# Fitting a nanobody to beta-phosphoglucomutase

How can a binder grip a surface where nonpolar side chains lie among histidines, charged groups and exposed backbone? Covering the nonpolar parts is favorable, but any polar group stripped of water needs a new partner. This is the problem posed by a patch of helices and loops on beta-phosphoglucomutase from the Bacteroidota/Chlorobiota group.

Target sequence: MNIAILFDMDGVIVDSNPYHKLAFQAFLKQHNITLSDEELKTNVFGRTNKEIMSYIFSDDASPQQTEQWANEKEAIFRDLYKEDIKAVKGLHSFLQEIKERGIATAVGTSAPLANLDFVLDLLNIRQYFDVLVHSKDVTHGKPHPEVYLKAAAQLGVAPGNCIVIEDSLPGVQAGLNAGMKVIGITTTHTPEELQDTDLVIQDFDNLSLEKITGLF

Starting nanobody: QLQLVESGGGLVQPGGSLRLSCEASGFTVSDEIMGWYRQAPGKQRELVAFILPWGNPNFADSVKGRFTISRDNAKNTVYLQMNSLRPEDTAIYYCATFGEGSSGRRYVEIYWGKGTPVTVSS

Backbone model:
Amino acid sequence: MNIAILFDMDGVIVDSNPYHKLAFQAFLKQHNITLSDEELKTNVFGRTNKEIMSYIFSDDASPQQTEQWANEKEAIFRDLYKEDIKAVKGLHSFLQEIKERGIATAVGTSAPLANLDFVLDLLNIRQYFDVLVHSKDVTHGKPHPEVYLKAAAQLGVAPGNCIVIEDSLPGVQAGLNAGMKVIGITTTHTPEELQDTDLVIQDFDNLSLEKITGLF
Amino acid sequence: QLQLVESGGGLVQPGGSLRLSCEASGFTVSDEIMGWYRQAPGKQRELVAFILPWGNPNFADSVKGRFTISRDNAKNTVYLQMNSLRPEDTAIYYCATFGEGSSGRRYVEIYWGKGTPVTVSS
């Protein structure tokens, strides 16, 4: 039986959400806008840039203006994070183990390609992923299952054989909507907030091939 | 208003074939992910097949090689061609898509058809 593991990027591969928060606060300050921590948690984390900019500015902005704002914010993020970037604990060893076992792998992220390249290149982990699906590859953002269903289709793995690893509530719902098993990782949310997943972990040191195969 | 209407179910002998149809209204099938699910008596509803916009089909392992999924955009219809049917394929088959709930993009709901029964028995 072929198993696939589909990774979210922010909050799963890297514990990047604090830096997204800082970058977004800097971006909002440049535009004289303030959002609460709760607004960020519910309307920003796990969303595409299109969804985020529609929330804070207007649904009426042109696609070009929305992309320009998104590119501005993401460039701030990359500048702030580049000196501090590191993988979530245990990720490198886990990726080596699942690759040795022939488990198919993909990234399914709401982030743009520039951020995906930034993370994969700085961590030197690109070789571990068979498929990459990013914000421009989909028309619907999480909790719509498109990102994960597209990854599964490109891997040639049935959704019932896929495991999604997610930190966000919209991302968990995207995996569940796709008919997949979902592992929640507690980088952003508490275990109680992630209770609808099939398994909750703190990091990849707490994830084993036995736990992976036991979800089926 | 969004509607999905399945047809083409029935009684068939093992090894037989059926073609299920799902006519959609209220949206364009080529713009959305379209799926077929099934629910056998006493079991949970399971995904059987889906097709992405502009056509990347994917299938459950239990039906791979026997079923195909396609759409006719002019008729706004999705098809499930079921070949080499087995008794374990007996279920109610549902067409489905994903849409926003009444409060916008923060919620995604699975929209179901009414279902079409398929019985495979000797």

Numbering runs sequentially along each chain and follows no antibody scheme. All structures and outcomes here are computed, and none has been checked by experiment. Each trial alters the parent sequence, meaning the best design so far, and is compared with it.

## Val108Phe

Q: The binder's Val108, in CDR3, rests against target Pro143 and His144. What does phenylalanine do here?

A: The variant ranks far lower and has no reliable binding pose. The ring may be too large for the space valine fills.

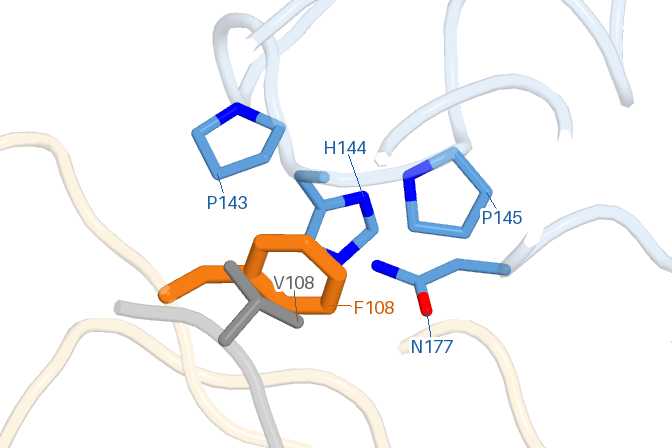
Val108Phe near target Pro143, His144 and Pro145, with the old side chain gray, the new one orange and target residues blue. Dashes in these pictures mark polar contacts in a single prediction; the text follows the consensus of the predictions, so the two can differ.

## Glu32Thr and Phe98Tyr

Q: In CDR1, Glu32 hydrogen-bonds to target His140, while Phe98 in CDR3 covers target His144, Pro145 and Asn177. How do threonine and tyrosine compare?

A: Predicted binding is far weaker, and the nanobody's placement becomes uncertain. Threonine may fall short of the histidine, or tyrosine may bury an unpaired hydroxyl.

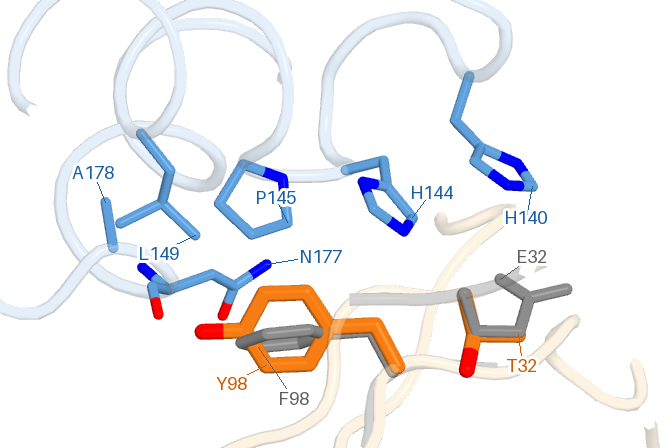
Glu32Thr and Phe98Tyr, laid onto the parent sequence's pose near target His140, His144, Pro145 and Asn177.

## Ile33Val and Leu52Val

Q: Ile33 in CDR1 meets target His144, Glu146 and Leu149, and Leu52 in CDR2 lies against target Lys150. What if both shrink to valine?

A: The pair ranks much worse, with no dependable pose. Lost packing is plausible, but neither substitution can be singled out.

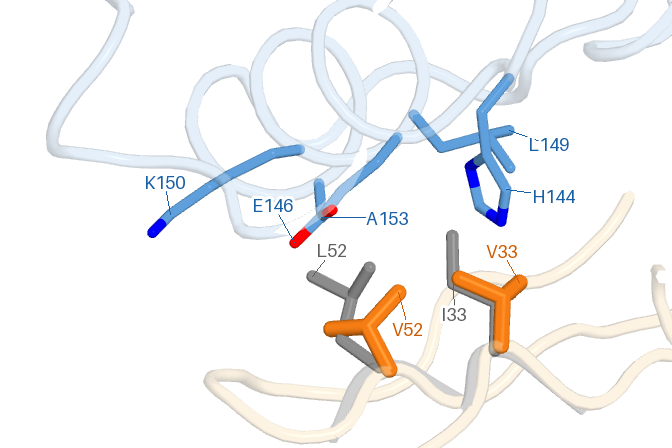
Ile33Val and Leu52Val, laid onto the parent sequence's pose near target His144, Glu146, Leu149 and Lys150.

## Arg106Asn

Q: Arg106 in CDR3 sits close to another positive charge, target Arg47. What follows when it becomes asparagine?

A: Predicted affinity increases, and this variant becomes the parent sequence. Asn106 only brushes target Gly46, Glu51 and Pro143. In this pose, a neutral but polar side chain may ease repulsion.

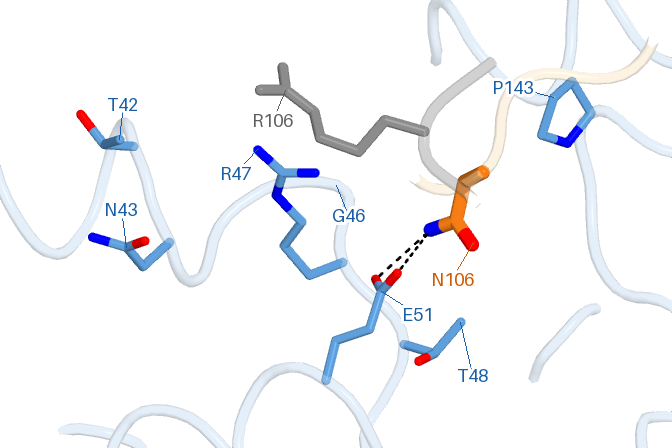
Arg106Asn near target Gly46, Arg47, Glu51 and Pro143.

## Trp54Asp and Val108Asp

Q: Trp54 in CDR2 spreads over target Val138, Thr139, Glu146 and Lys150, while binder Val108 meets target Pro143 and His144. How does aspartate fare at both positions?

A: It ranks lower. Asp54 has no consistent partner, and Asp108 keeps Pro143 but loses His144. Placing a charge in valine's nonpolar contact may be costly, although the two effects are not separated.

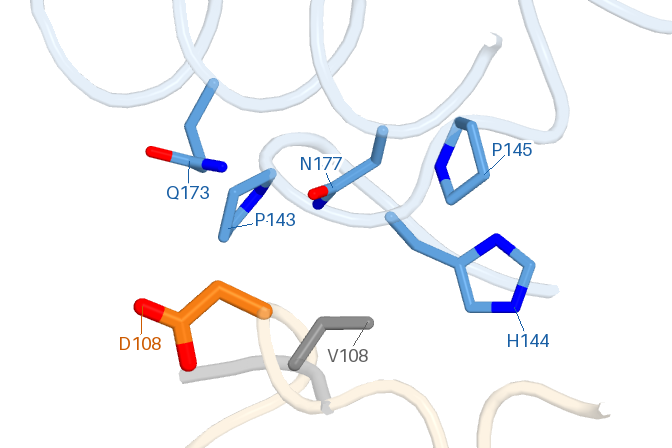
Val108Asp near target Pro143, His144 and Pro145.

## Ile33Val

Q: Binder Ile33 still touches target His144, Glu146 and Leu149. What does valine do on its own?

A: Predicted binding is weaker. Val33 retains His144 and Glu146 but no longer reaches Leu149, a loss that this particular background may not offset.

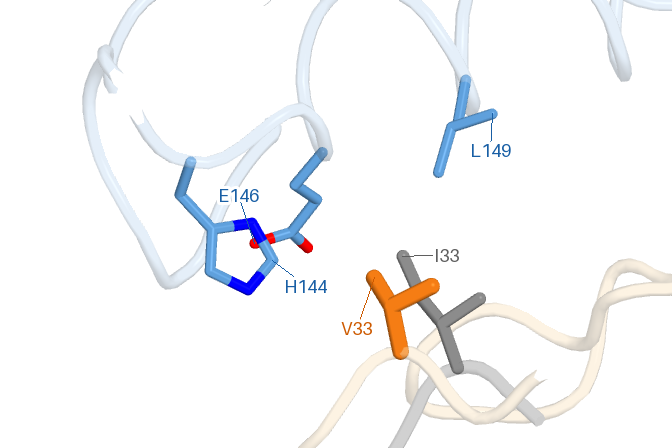
Ile33Val beside target His144, Glu146 and Leu149.

## Trp54Tyr and Val108Ser

Q: Binder Trp54 covers the patch around target Thr139 and Lys150, and binder Val108 adjoins target Pro143 and His144. What about tyrosine and serine?

A: Predicted affinity decreases sharply, and no trustworthy pose emerges. Both replacements are smaller and more polar, so either could give up useful packing.

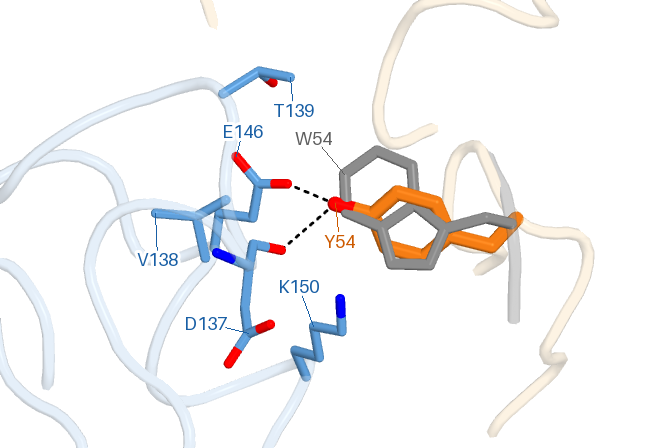
Trp54Tyr near target Val138, Thr139, Glu146 and Lys150.

## Ile33Asp and Phe98Leu

Q: Binder Ile33 and Phe98 share target His144 and reach target Leu149 and Pro145, respectively. What happens with aspartate and leucine?

A: This variant ranks far worse and cannot be placed reliably. Aspartate could be repelled by target Glu146, and leucine lacks phenylalanine's flat face. Either might be responsible.

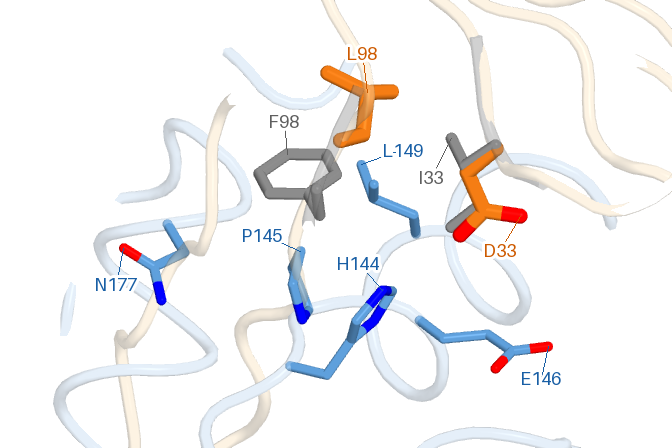
Ile33Asp and Phe98Leu, laid onto the parent sequence's pose near target His144, Pro145, Glu146 and Leu149.

## Tyr107Arg

Q: Tyr107 in CDR3 just grazes target Pro143. How does arginine compare?

A: The design ranks lower, and Arg107 finds no lasting contact. So faint an original contact does little to explain the result.

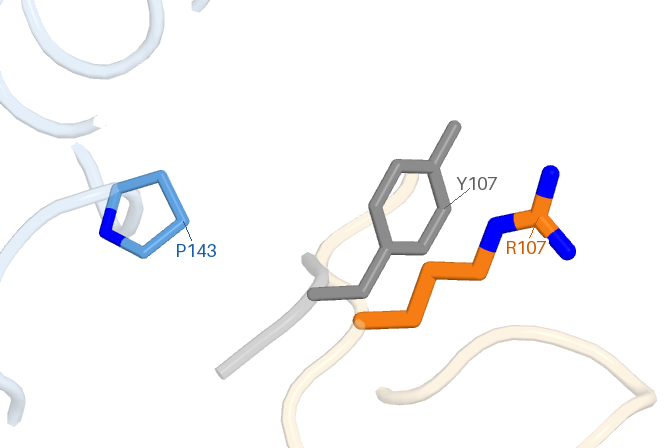
Tyr107Arg near target Pro143.

## Asn106Ala

Q: Binder Asn106 lightly touches target Gly46, Glu51 and Pro143. What is the effect of trimming it to alanine?

A: Predicted binding is much weaker, with no well-defined pose. Those light contacts do not account for such a drop, but simply lacking a positive charge here is evidently not enough.

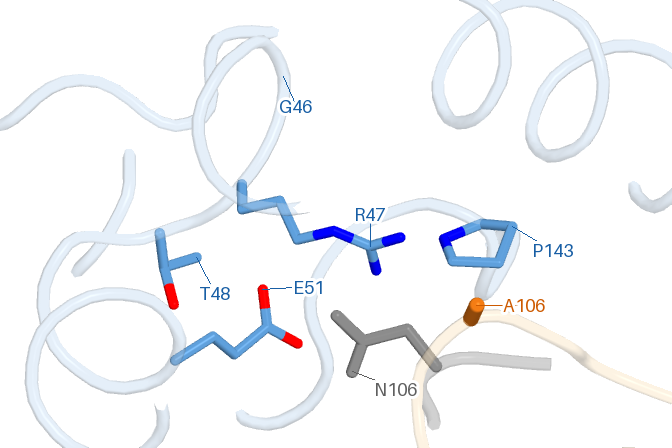
Asn106Ala near target Gly46, Arg47, Glu51 and Pro143.

## Trp54Asp and Asn106Arg

Q: Binder Trp54 lies across target Val138, Thr139, Glu146 and Lys150, and binder Asn106 skims target Gly46, Glu51 and Pro143. What if they become aspartate and arginine?

A: The combination ranks far higher and becomes the parent sequence. Arg106 forms a salt bridge with Glu51, while Asp54 only just reaches Lys150.

With arginine restored, this design differs from the start only by Trp54Asp, so that substitution accounts for the gain over the start. Removing the bulky ring may let the nanobody settle differently, and an acid may suit the nearby lysine.

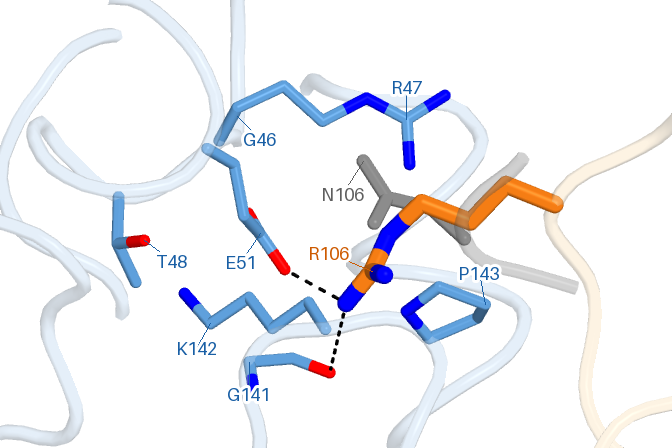
Asn106Arg near target Arg47, Glu51 and Pro143.

## Val108His

Q: Binder Val108 remains against target Pro143 and His144. How does histidine fare?

A: It ranks far worse. Yet His108 keeps those contacts and hydrogen-bonds to the His144 backbone, and binder Tyr107 gains contact with target Gln173. The cost of accommodating a larger, polar ring may outweigh these additions.

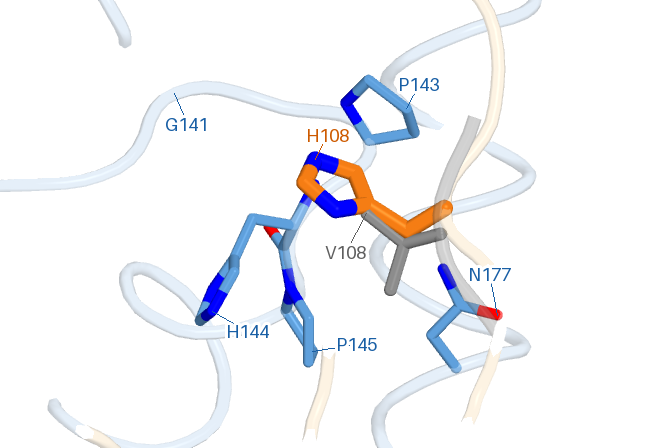
Val108His near target Pro143, His144 and Pro145.

## Phe50Trp

Q: Phe50 in CDR2 sits on a nonpolar patch formed by target Leu149, Ala153 and Pro159. What does tryptophan do there?

A: Predicted affinity decreases greatly, leaving the pose uncertain. The patch probably has too little room for the larger ring system.

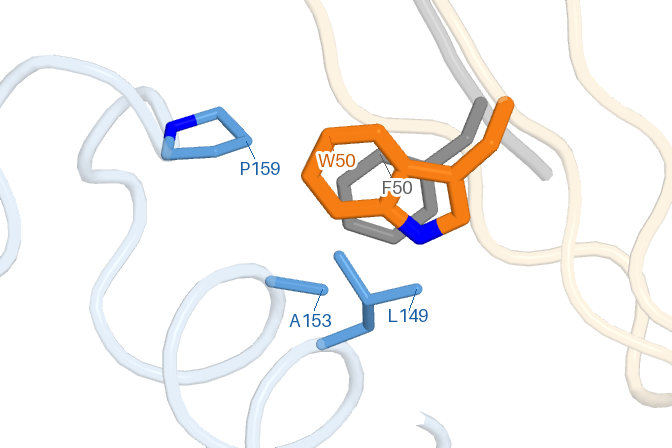
Phe50Trp beside target Leu149, Ala153 and Pro159.

## Ile33Val alongside Asp54 and Arg106

Q: Binder Ile33 contacts target His144, Glu146 and Leu149 in this parent sequence too. How does valine compare here?

A: Predicted binding is stronger, and the substitution is carried forward. Val33 again keeps His144 and Glu146 and loses Leu149. This time, however, the backbone of binder Asp31 hydrogen-bonds to target His140, and binder Asp54 forms a salt bridge with target Lys150. The shorter side chain may let the loops shift toward these partners, which would explain why its effect depends on the background.

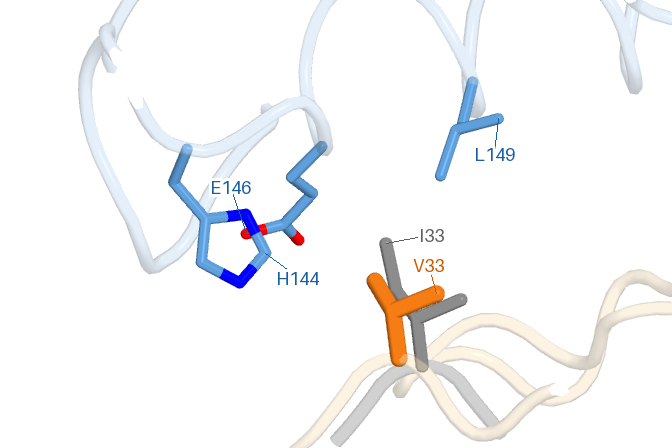
Ile33Val near target His144, Glu146 and Leu149.

## Asp54Gln

Q: Binder Asp54 pairs with target Lys150. What happens with neutral glutamine?

A: The variant ranks lower. Gln54 makes only glancing contact with target Asp137, Thr139, Glu146 and Lys150, so the missing salt bridge is the likely cause.

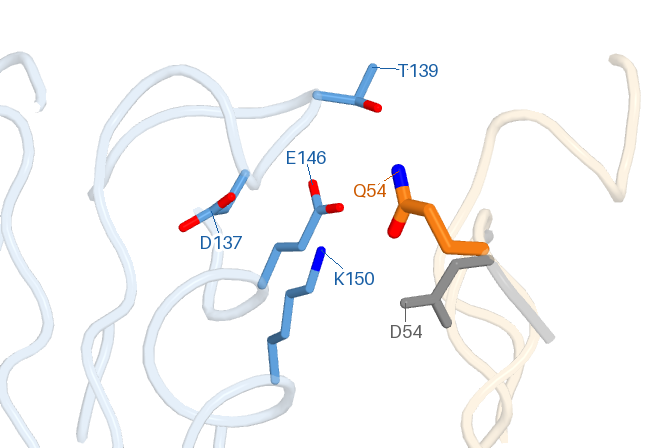
Asp54Gln near target Asp137, Thr139, Glu146 and Lys150.

## Leu52Glu

Q: Binder Leu52 now leans on target Leu149 and Lys150. What does glutamate do in its place?

A: Predicted binding is far weaker, and no credible pose results. Despite the nearby positive charge, this position probably needs nonpolar contact with the leucine and the lysine's hydrocarbon stem.

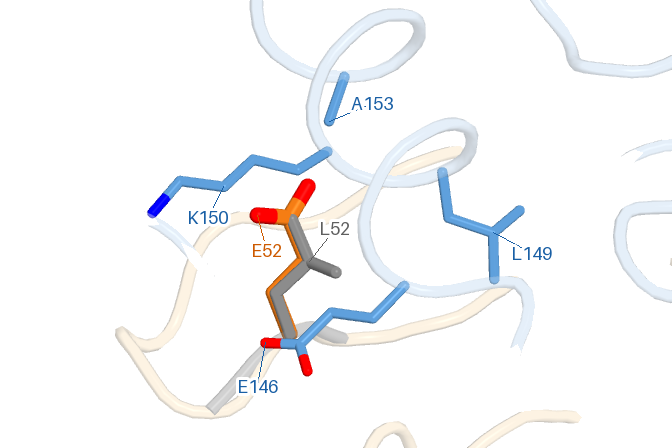
Leu52Glu, laid onto the parent sequence's pose near target Glu146, Leu149 and Lys150.

## Asn58Met

Q: Asn58 in CDR2 hydrogen-bonds to the backbone of target Ala152 and Val157 and touches Ala153. How does methionine compare?

A: Predicted affinity decreases. Met58 lies along target Ala153, Gly156, Val157 and Ala158, while binder Phe50 loses contact with Ala153. The added packing apparently cannot replace the amide's hydrogen bonds.

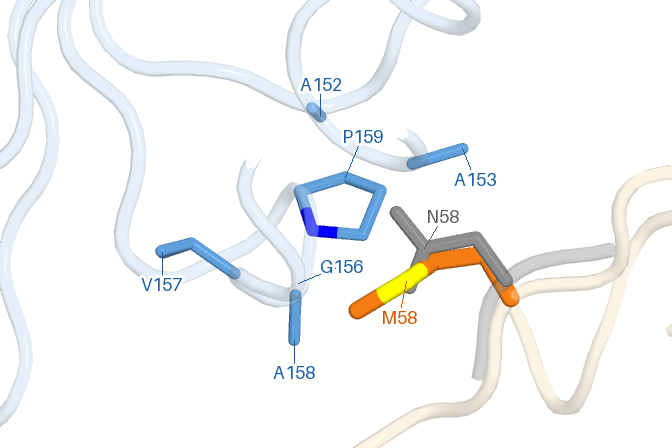
Asn58Met near target Ala152, Ala153, Gly156, Val157 and Ala158.

## What this target wants from a binder

The best design overall carries Ile33Val and Trp54Asp. It ranks far higher than the start, and its interface is predicted with confidence.

Final sequence: QLQLVESGGGLVQPGGSLRLSCEASGFTVSDEVMGWYRQAPGKQRELVAFILPDGNPNFADSVKGRFTISRDNAKNTVYLQMNSLRPEDTAIYYCATFGEGSSGRRYVEIYWGKGTPVTVSS

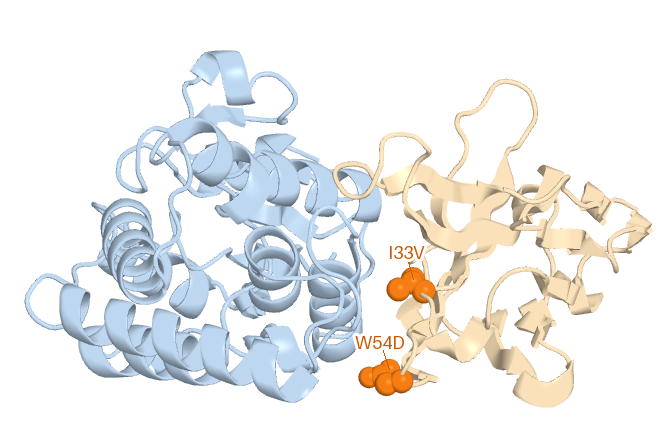
The whole final complex, with the target pale blue, the binder pale orange and the side chains changed by Ile33Val and Trp54Asp as orange spheres.

The predictions favor a closely fitted nonpolar center. Binder Phe50 and Leu52 cover the target helix around Leu149, and framework Leu47 meets target Pro159. Binder Val33, Phe98 and Val108 gather around target His144. Position 108 does best with a small nonpolar side chain, while valine outranks isoleucine at 33 only in the background with Asp54 and Arg106.

Around that center, the predictions favor matched polar groups: an acid at binder position 54 for target Lys150, and an amide at 58 for the target backbone. Modelled hydrogen bonds also join binder Asp31 and Glu32 to target His140, and framework Asp61 and Lys64 to target Asn161 and the Gly156 backbone, respectively. Position 106 is less clear, since binder Arg106 ends up against target Thr42 and still near Arg47, without its salt bridge to Glu51.

The predictions disfavor larger rings at binder positions 50 and 108, an acid at 52, alanine at 106, arginine at 107, and trading the hydrogen bonds at 58 for packing. Fit and chemistry appear to matter more than simply adding contacts.